# A nanobody on the strands and loops of a lipocalin-like protein

The binder covered a stretch of β-strands and neighboring loops on a lipocalin-like domain-containing protein from Filimonas. This surface mixed aromatic rings with polar and charged side chains.

Target sequence: MSVKKRLFTWMGIAAMGSFAFYACSKEEETTNGLEVYSQSVLGRWNVVYQGQFNNTDTTRDTIVGTDADFMDFGKNDTVMSNTILFGEDTSPFTILNVQRFLIGADTVHNASLVSGMLNLYIRQPLTDSTYTQWWVDLKKAD

Starting nanobody: EVQLVESGGGVVQPGGSLRLSCVASRITFDIYFMAWYRQTPGNQRDWLATIFPNGNADYADSVKGRFTVSRDNAKNTVYLQMNSLRPEDTALYYCRDERHDYWGQGTLVTVSS

All structures and effects on binding were computed, and none was tested by experiment. Numbering runs sequentially along each chain and follows no antibody scheme. Target residues are always labeled as such, and all others belong to the binder. Each mutant was made from, and compared with, the best design up to that point, called the parent sequence.

## 1. F33M and H100F

Together, F33M and H100F strengthened predicted binding to the target. In CDR1, methionine rested against target W135, as phenylalanine had. In CDR3, histidine had only grazed target R60 and T62, whereas the new phenylalanine lay against target Y49, a plausible partner for a nonpolar ring. The binder also shifted, and neither swap could be credited alone. Both were carried forward.

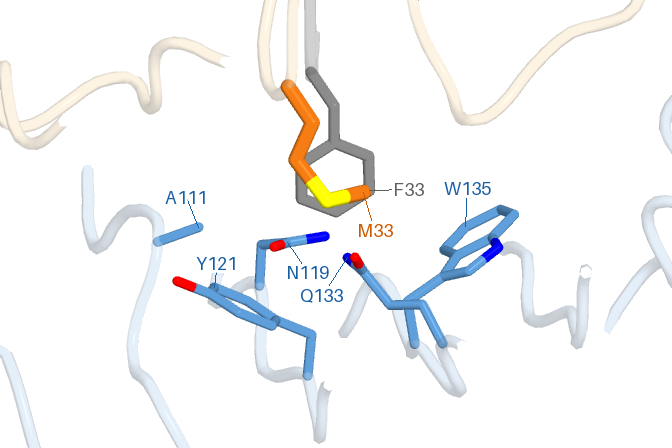
F33M near target Y121 and W135, with the old side chain in gray, the new one in orange and target residues in blue. In every panel, a dashed line is a polar contact in that particular model; the text follows the consensus of the predictions, so the two can differ.

## 2. Y32P and N54D

Predicted binding after Y32P and N54D was stronger. Tyrosine in CDR1 had leaned on target N119, while proline found no steady partner in this model. In CDR2, aspartate replaced glancing contacts at target Q99, N110 and A111 with a hydrogen bond to target Q99, whose amide can donate to a carboxylate. Elsewhere, M33 reached target Y121 and F100 reached target T62. The mutant became the parent sequence.

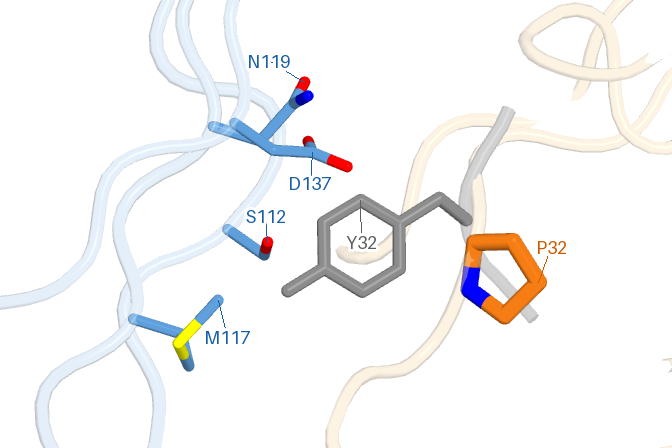
Y32P with target S112, M117 and N119.

## 3. M33S and F52K

M33S with F52K amounted to a large downgrade to predicted binding. Both M33 and CDR2 residue F52 had pressed against target Y121, and the mutant could not be placed reliably on the target. A small hydroxyl side chain and a charged amine were probably poor cover for that ring, although their separate effects were unknown. Neither was kept.

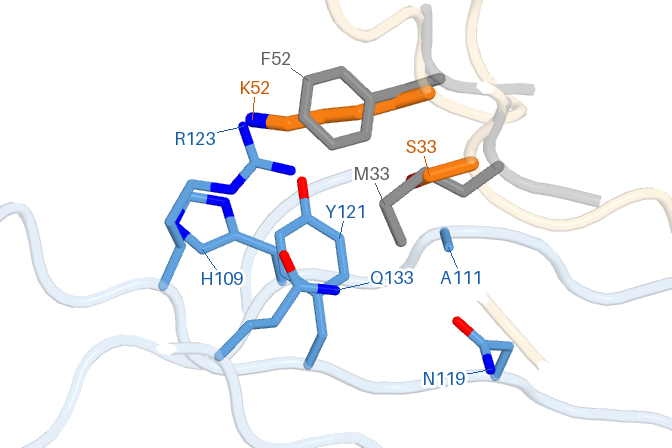
M33S and F52K laid onto the parent sequence's pose, near target A111, Y121 and R123.

## 4. P53N

P53N strengthened modeled binding. This CDR2 proline had touched target A111 and S112, and asparagine kept only the latter contact. However, D30 now met target V114, and D54 settled against target Q99. Releasing proline's backbone constraint may have let the surrounding residues fit better. The swap joined the parent sequence.

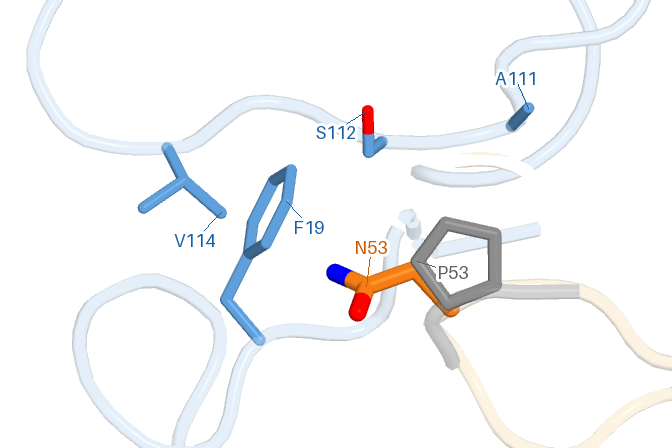
P53N beside target A111, S112 and V114.

## 5. P32A and F100G

Binding after P32A and F100G was predicted to be much weaker. P32 lay against target N119 in the parent sequence's model, but alanine held no steady contact. Glycine gave up the ring's contacts with target Y49 and T62 and merely brushed target R60. The binder moved, gaining some contacts but losing the hydrogen bonds from Y37 to target R60 and from D54 to target Q99. Lost packing and looser loops could both have contributed, and the pair was dropped.

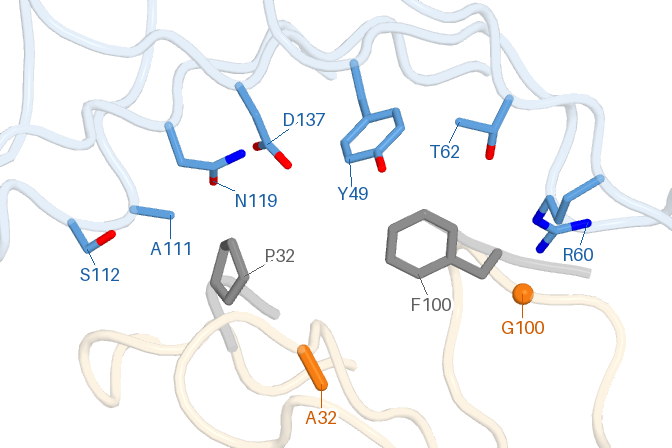
F100G and P32A with target Y49, R60, T62 and N119.

## 6. D58M and D101M

D58M with D101M was a severe downgrade to computed binding. D58 in CDR2 had formed a salt bridge with target R123. D101 in CDR3 had rested on target T59 and R60 and hydrogen-bonded to that arginine's backbone. The mutant had no dependable pose, plausibly because neutral methionines could not replace acids beside two arginines. Both aspartates stayed.

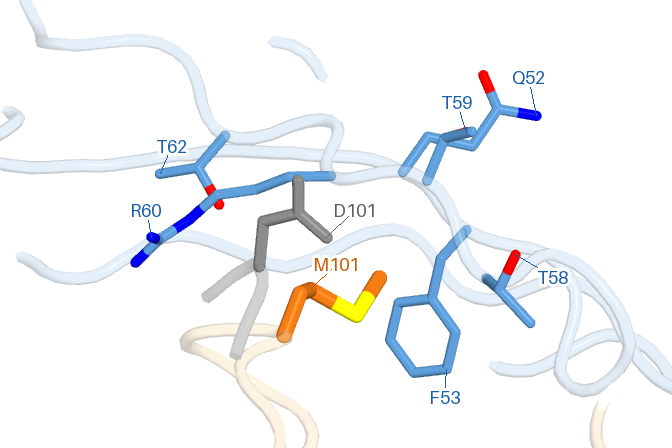
D101M beside target T58, T59 and R60.

## 7. T50W

T50W greatly weakened predicted binding. The small CDR2 threonine had hydrogen-bonded to target R123. Tryptophan instead lay against target R123 and Y131, with a hydrogen bond to the latter. The binder shifted, so that M33 exchanged target Y121 for target F53, and framework W47 left target S129 and Y131. In this sequence, making room for the indole apparently cost more than its contacts returned. The swap was not adopted here.

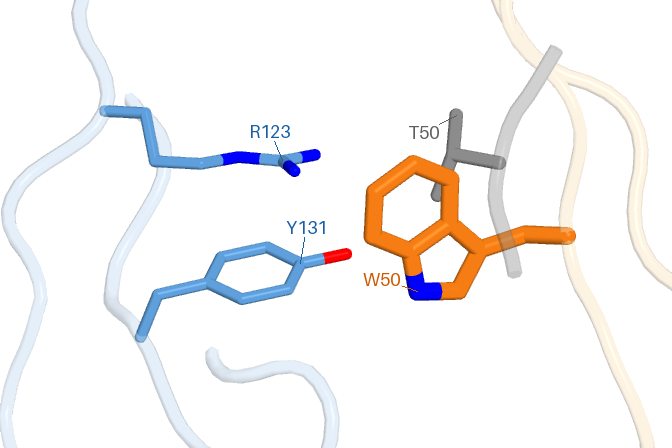
T50W with target R123 and Y131.

## 8. F52M and D54T

Modeled binding after F52M and D54T was about the same. Methionine preserved the contact with target Y121 and also reached target A111. Threonine traded the hydrogen bond to target Q99 for a backbone-to-backbone bond with target A111, while N56 came against target Q99. The new contacts may have balanced the old, and the parent sequence stood.

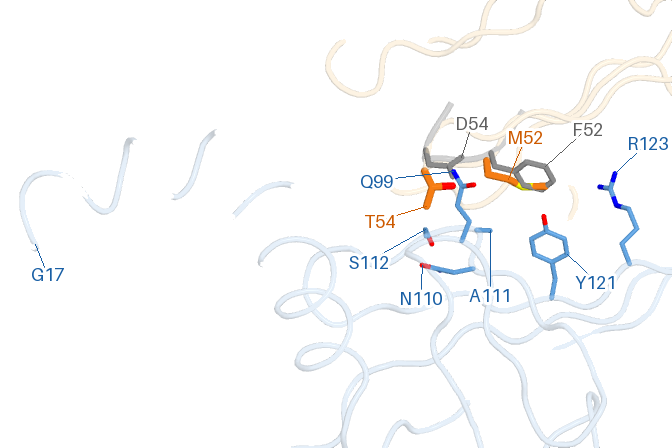
D54T and F52M near target Q99, A111 and Y121.

## 9. M33N and N53H

The predictions made M33N with N53H a major downgrade to binding. M33 had touched target Y121 and N53 had touched target S112, but no trustworthy arrangement emerged for their replacements. A polar amide at position 33 may have suited the aromatic surface poorly, as suspected for serine, though the bulkier histidine could also have interfered. Both swaps were discarded.

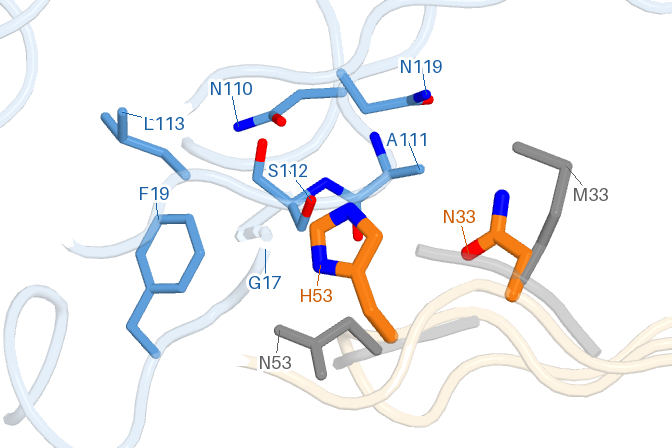
N53H and M33N superimposed on the parent sequence's pose, near target A111, S112 and N119.

## 10. N53P and D54N

N53P and D54N, both returns to starting residues, weakened computed binding. Proline still met target S112, but asparagine only skimmed target Q99, where aspartate had made a hydrogen bond. D30 also lost target V114, and M33 lost target Y121. The result agreed with mutant 4's preference for N53, while leaving the share of D54N uncertain. The parent sequence was retained.

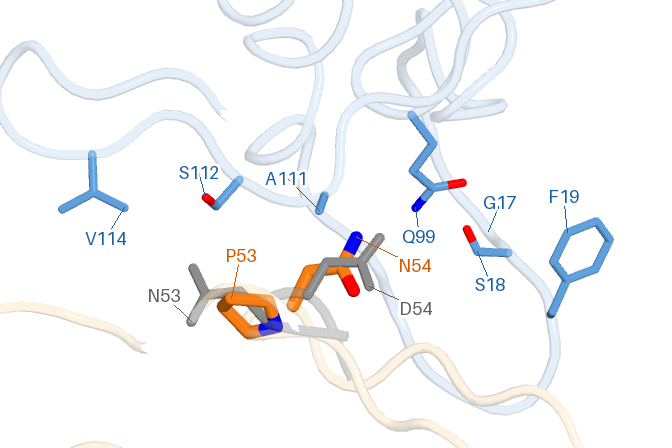
N53P and D54N with target Q99, S112 and V114.

## 11. E98D

Binding after E98D was expected to be weaker. The shorter CDR3 acid kept both the salt bridge and the backbone hydrogen bond with target R60, but lost its packing against target F53 and its hydrogen bond to target Y131. The pose shifted as well. Since the charge was unchanged, glutamate's extra methylene probably supplied useful reach. E98 stayed.

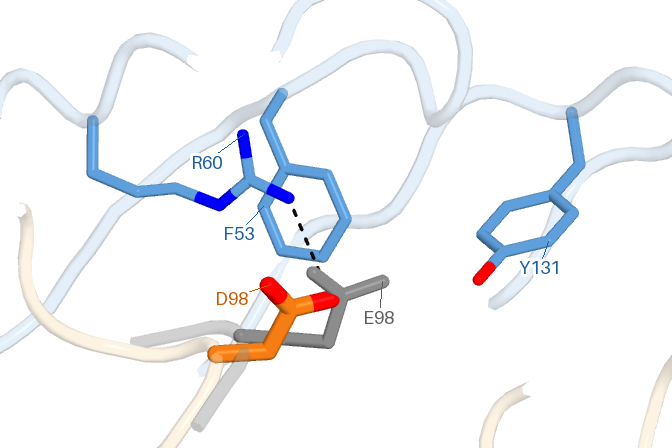
E98D among target F53, R60 and Y131.

## 12. F52I

F52I was a roughly neutral swap for predicted binding. Isoleucine touched target A111 in place of target Y121. D30 lost target V114, A60 lost target S129, and T50 lost its hydrogen bond to target R123. The contacts did not explain why these losses cost so little, but the position appeared to accept nonpolar side chains of different shapes. The parent sequence kept F52.

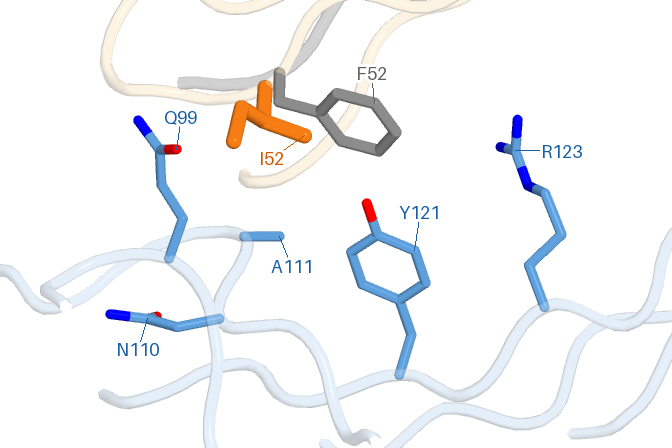
F52I near target A111, Y121 and R123.

## 13. D30T and R99Y

D30T and R99Y sharply weakened modeled binding. D30 in CDR1 had touched target V114. R99 in CDR3 had lain against target W135, formed a salt bridge with target D137 and hydrogen-bonded through its backbone to target T62. The mutant yielded no reliable complex. Tyrosine's inability to make that salt bridge was a likely factor, though inseparable from D30T, and neither swap was kept.

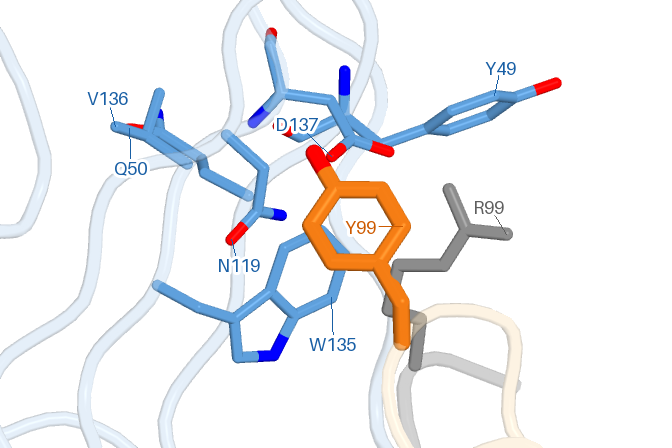
R99Y laid onto the parent sequence's pose, near target Y49, W135 and D137.

## 14. M33F and T50W

Predicted binding after M33F and T50W was stronger. Where methionine had touched only target Y121, phenylalanine met target F53, N119, Y121 and W135. Tryptophan gave up threonine's hydrogen bond to target R123 and spread across target F53, N54, N55, Y131 and Q133. The binder shifted, bringing F52 against target F53 and Q133 and taking W47 away from target S129.

T50W alone had fared far worse in the same parent sequence, so its value depended on position 33. The rings at 33, 50 and 52 now all met target F53, suggesting that they packed as a unit. Both swaps were carried forward.

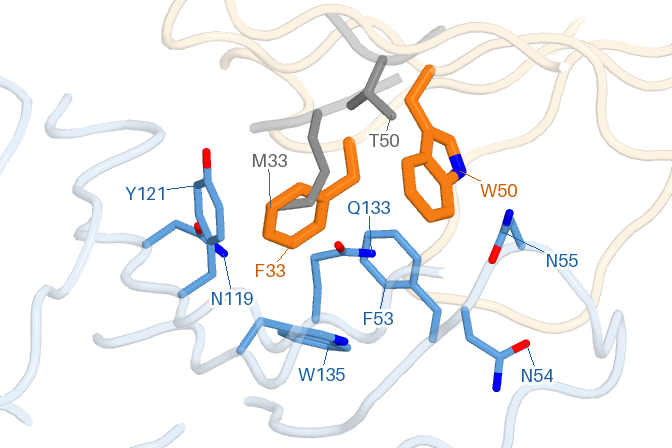
T50W and M33F with target F53, N55, Y121, Q133 and W135.

## 15. D54E

D54E represented a steep downgrade to computed binding. Aspartate had nestled against target Q99 and Y121, with a backbone hydrogen bond to the first and another hydrogen bond to the second. With glutamate, the binder's placement became uncertain. The added length probably did not fit this snug site, despite the identical charge. D54 was retained.

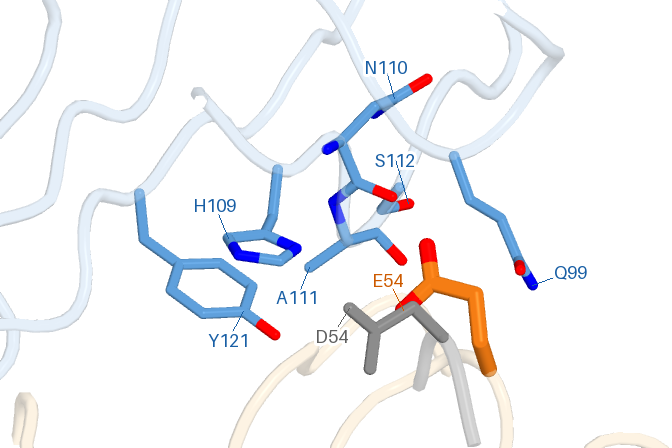
D54E superimposed on the parent sequence's pose, near target Q99, A111 and Y121.

## 16. R99N and D101E

R99N and D101E weakened predicted binding by a wide margin. R99 had still engaged target T62, W135 and D137, and D101 had rested on target R60. No convincing pose remained to show new contacts. As in mutant 13, losing arginine's charge and reach offered an explanation, but the longer acid might also have mattered. The pair was set aside.

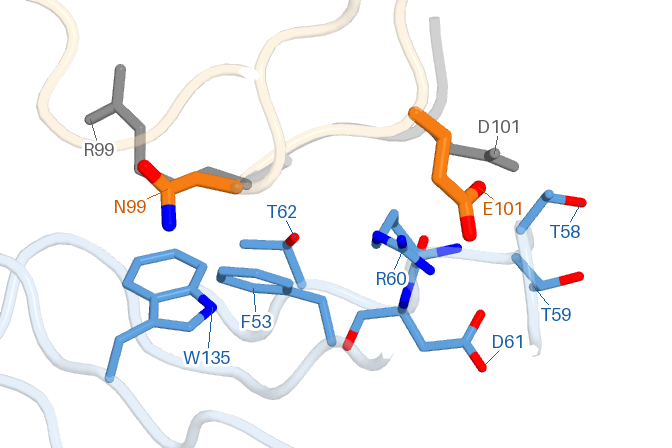
R99N and D101E laid onto the parent sequence's pose, near target R60, T62 and W135.

## 17. N56Q and D58N

Modeled binding after N56Q and D58N was far weaker. In CDR2, N56 had hydrogen-bonded to target Y121, while D58 had paired with target R123 and touched target Y131. The mutant could not be positioned with confidence. Neutralizing the acid presumably removed the salt bridge, and lengthening the amide may have disturbed its hydrogen bond. Neither swap was adopted.

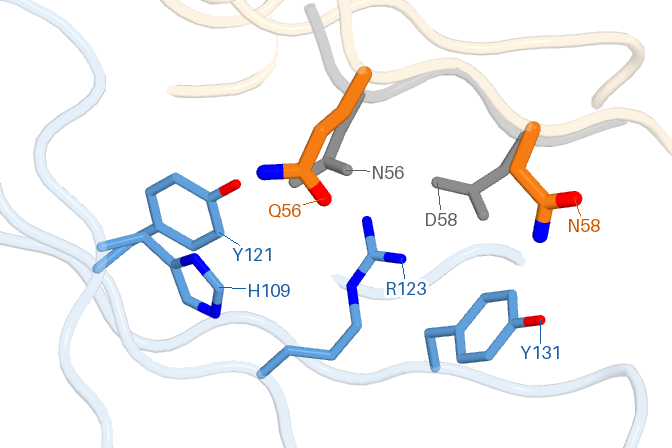
D58N and N56Q superimposed on the parent sequence's pose, near target Y121, R123 and Y131.

## The resulting design

Mutant 14 was the best overall, with a confidently modeled interface and far stronger predicted binding than the starting nanobody. It carried Y32P, T50W, P53N, N54D and H100F, and position 33 had returned to phenylalanine.

Final sequence: EVQLVESGGGVVQPGGSLRLSCVASRITFDIPFMAWYRQTPGNQRDWLAWIFNDGNADYADSVKGRFTVSRDNAKNTVYLQMNSLRPEDTALYYCRDERFDYWGQGTLVTVSS

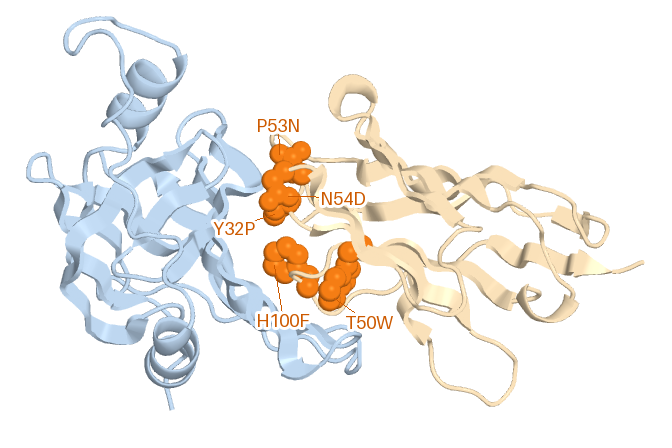
The whole final complex, with the target in pale blue, the binder in pale orange and side chains that differ from the start as orange spheres.

## What this target wanted from a binder

The predictions favored nonpolar cover for the target's aromatic strands. F33 and W50 together spanned target F53, Y121, Y131 and W135, and F100 covered target Y49. Position 52 suited a hydrophobic side chain, with isoleucine and methionine (the latter alongside D54T) tolerated before W50 was adopted.

Around these rings, the models favored complementary charges: D58 for target R123, E98 for target R60 and R99 for target D137. The evidence for D58 and R99 came only from paired swaps. Compact polar residues suited CDR2, where N53 bonded to the backbone of target A111, and D54 and N56 bonded to target Y121.

The predictions argued against removing those charges, shortening E98, lengthening D54 or placing W50 beside M33. Paired swaps also cautioned against small polar residues at 33, lysine at 52 and glycine at 100.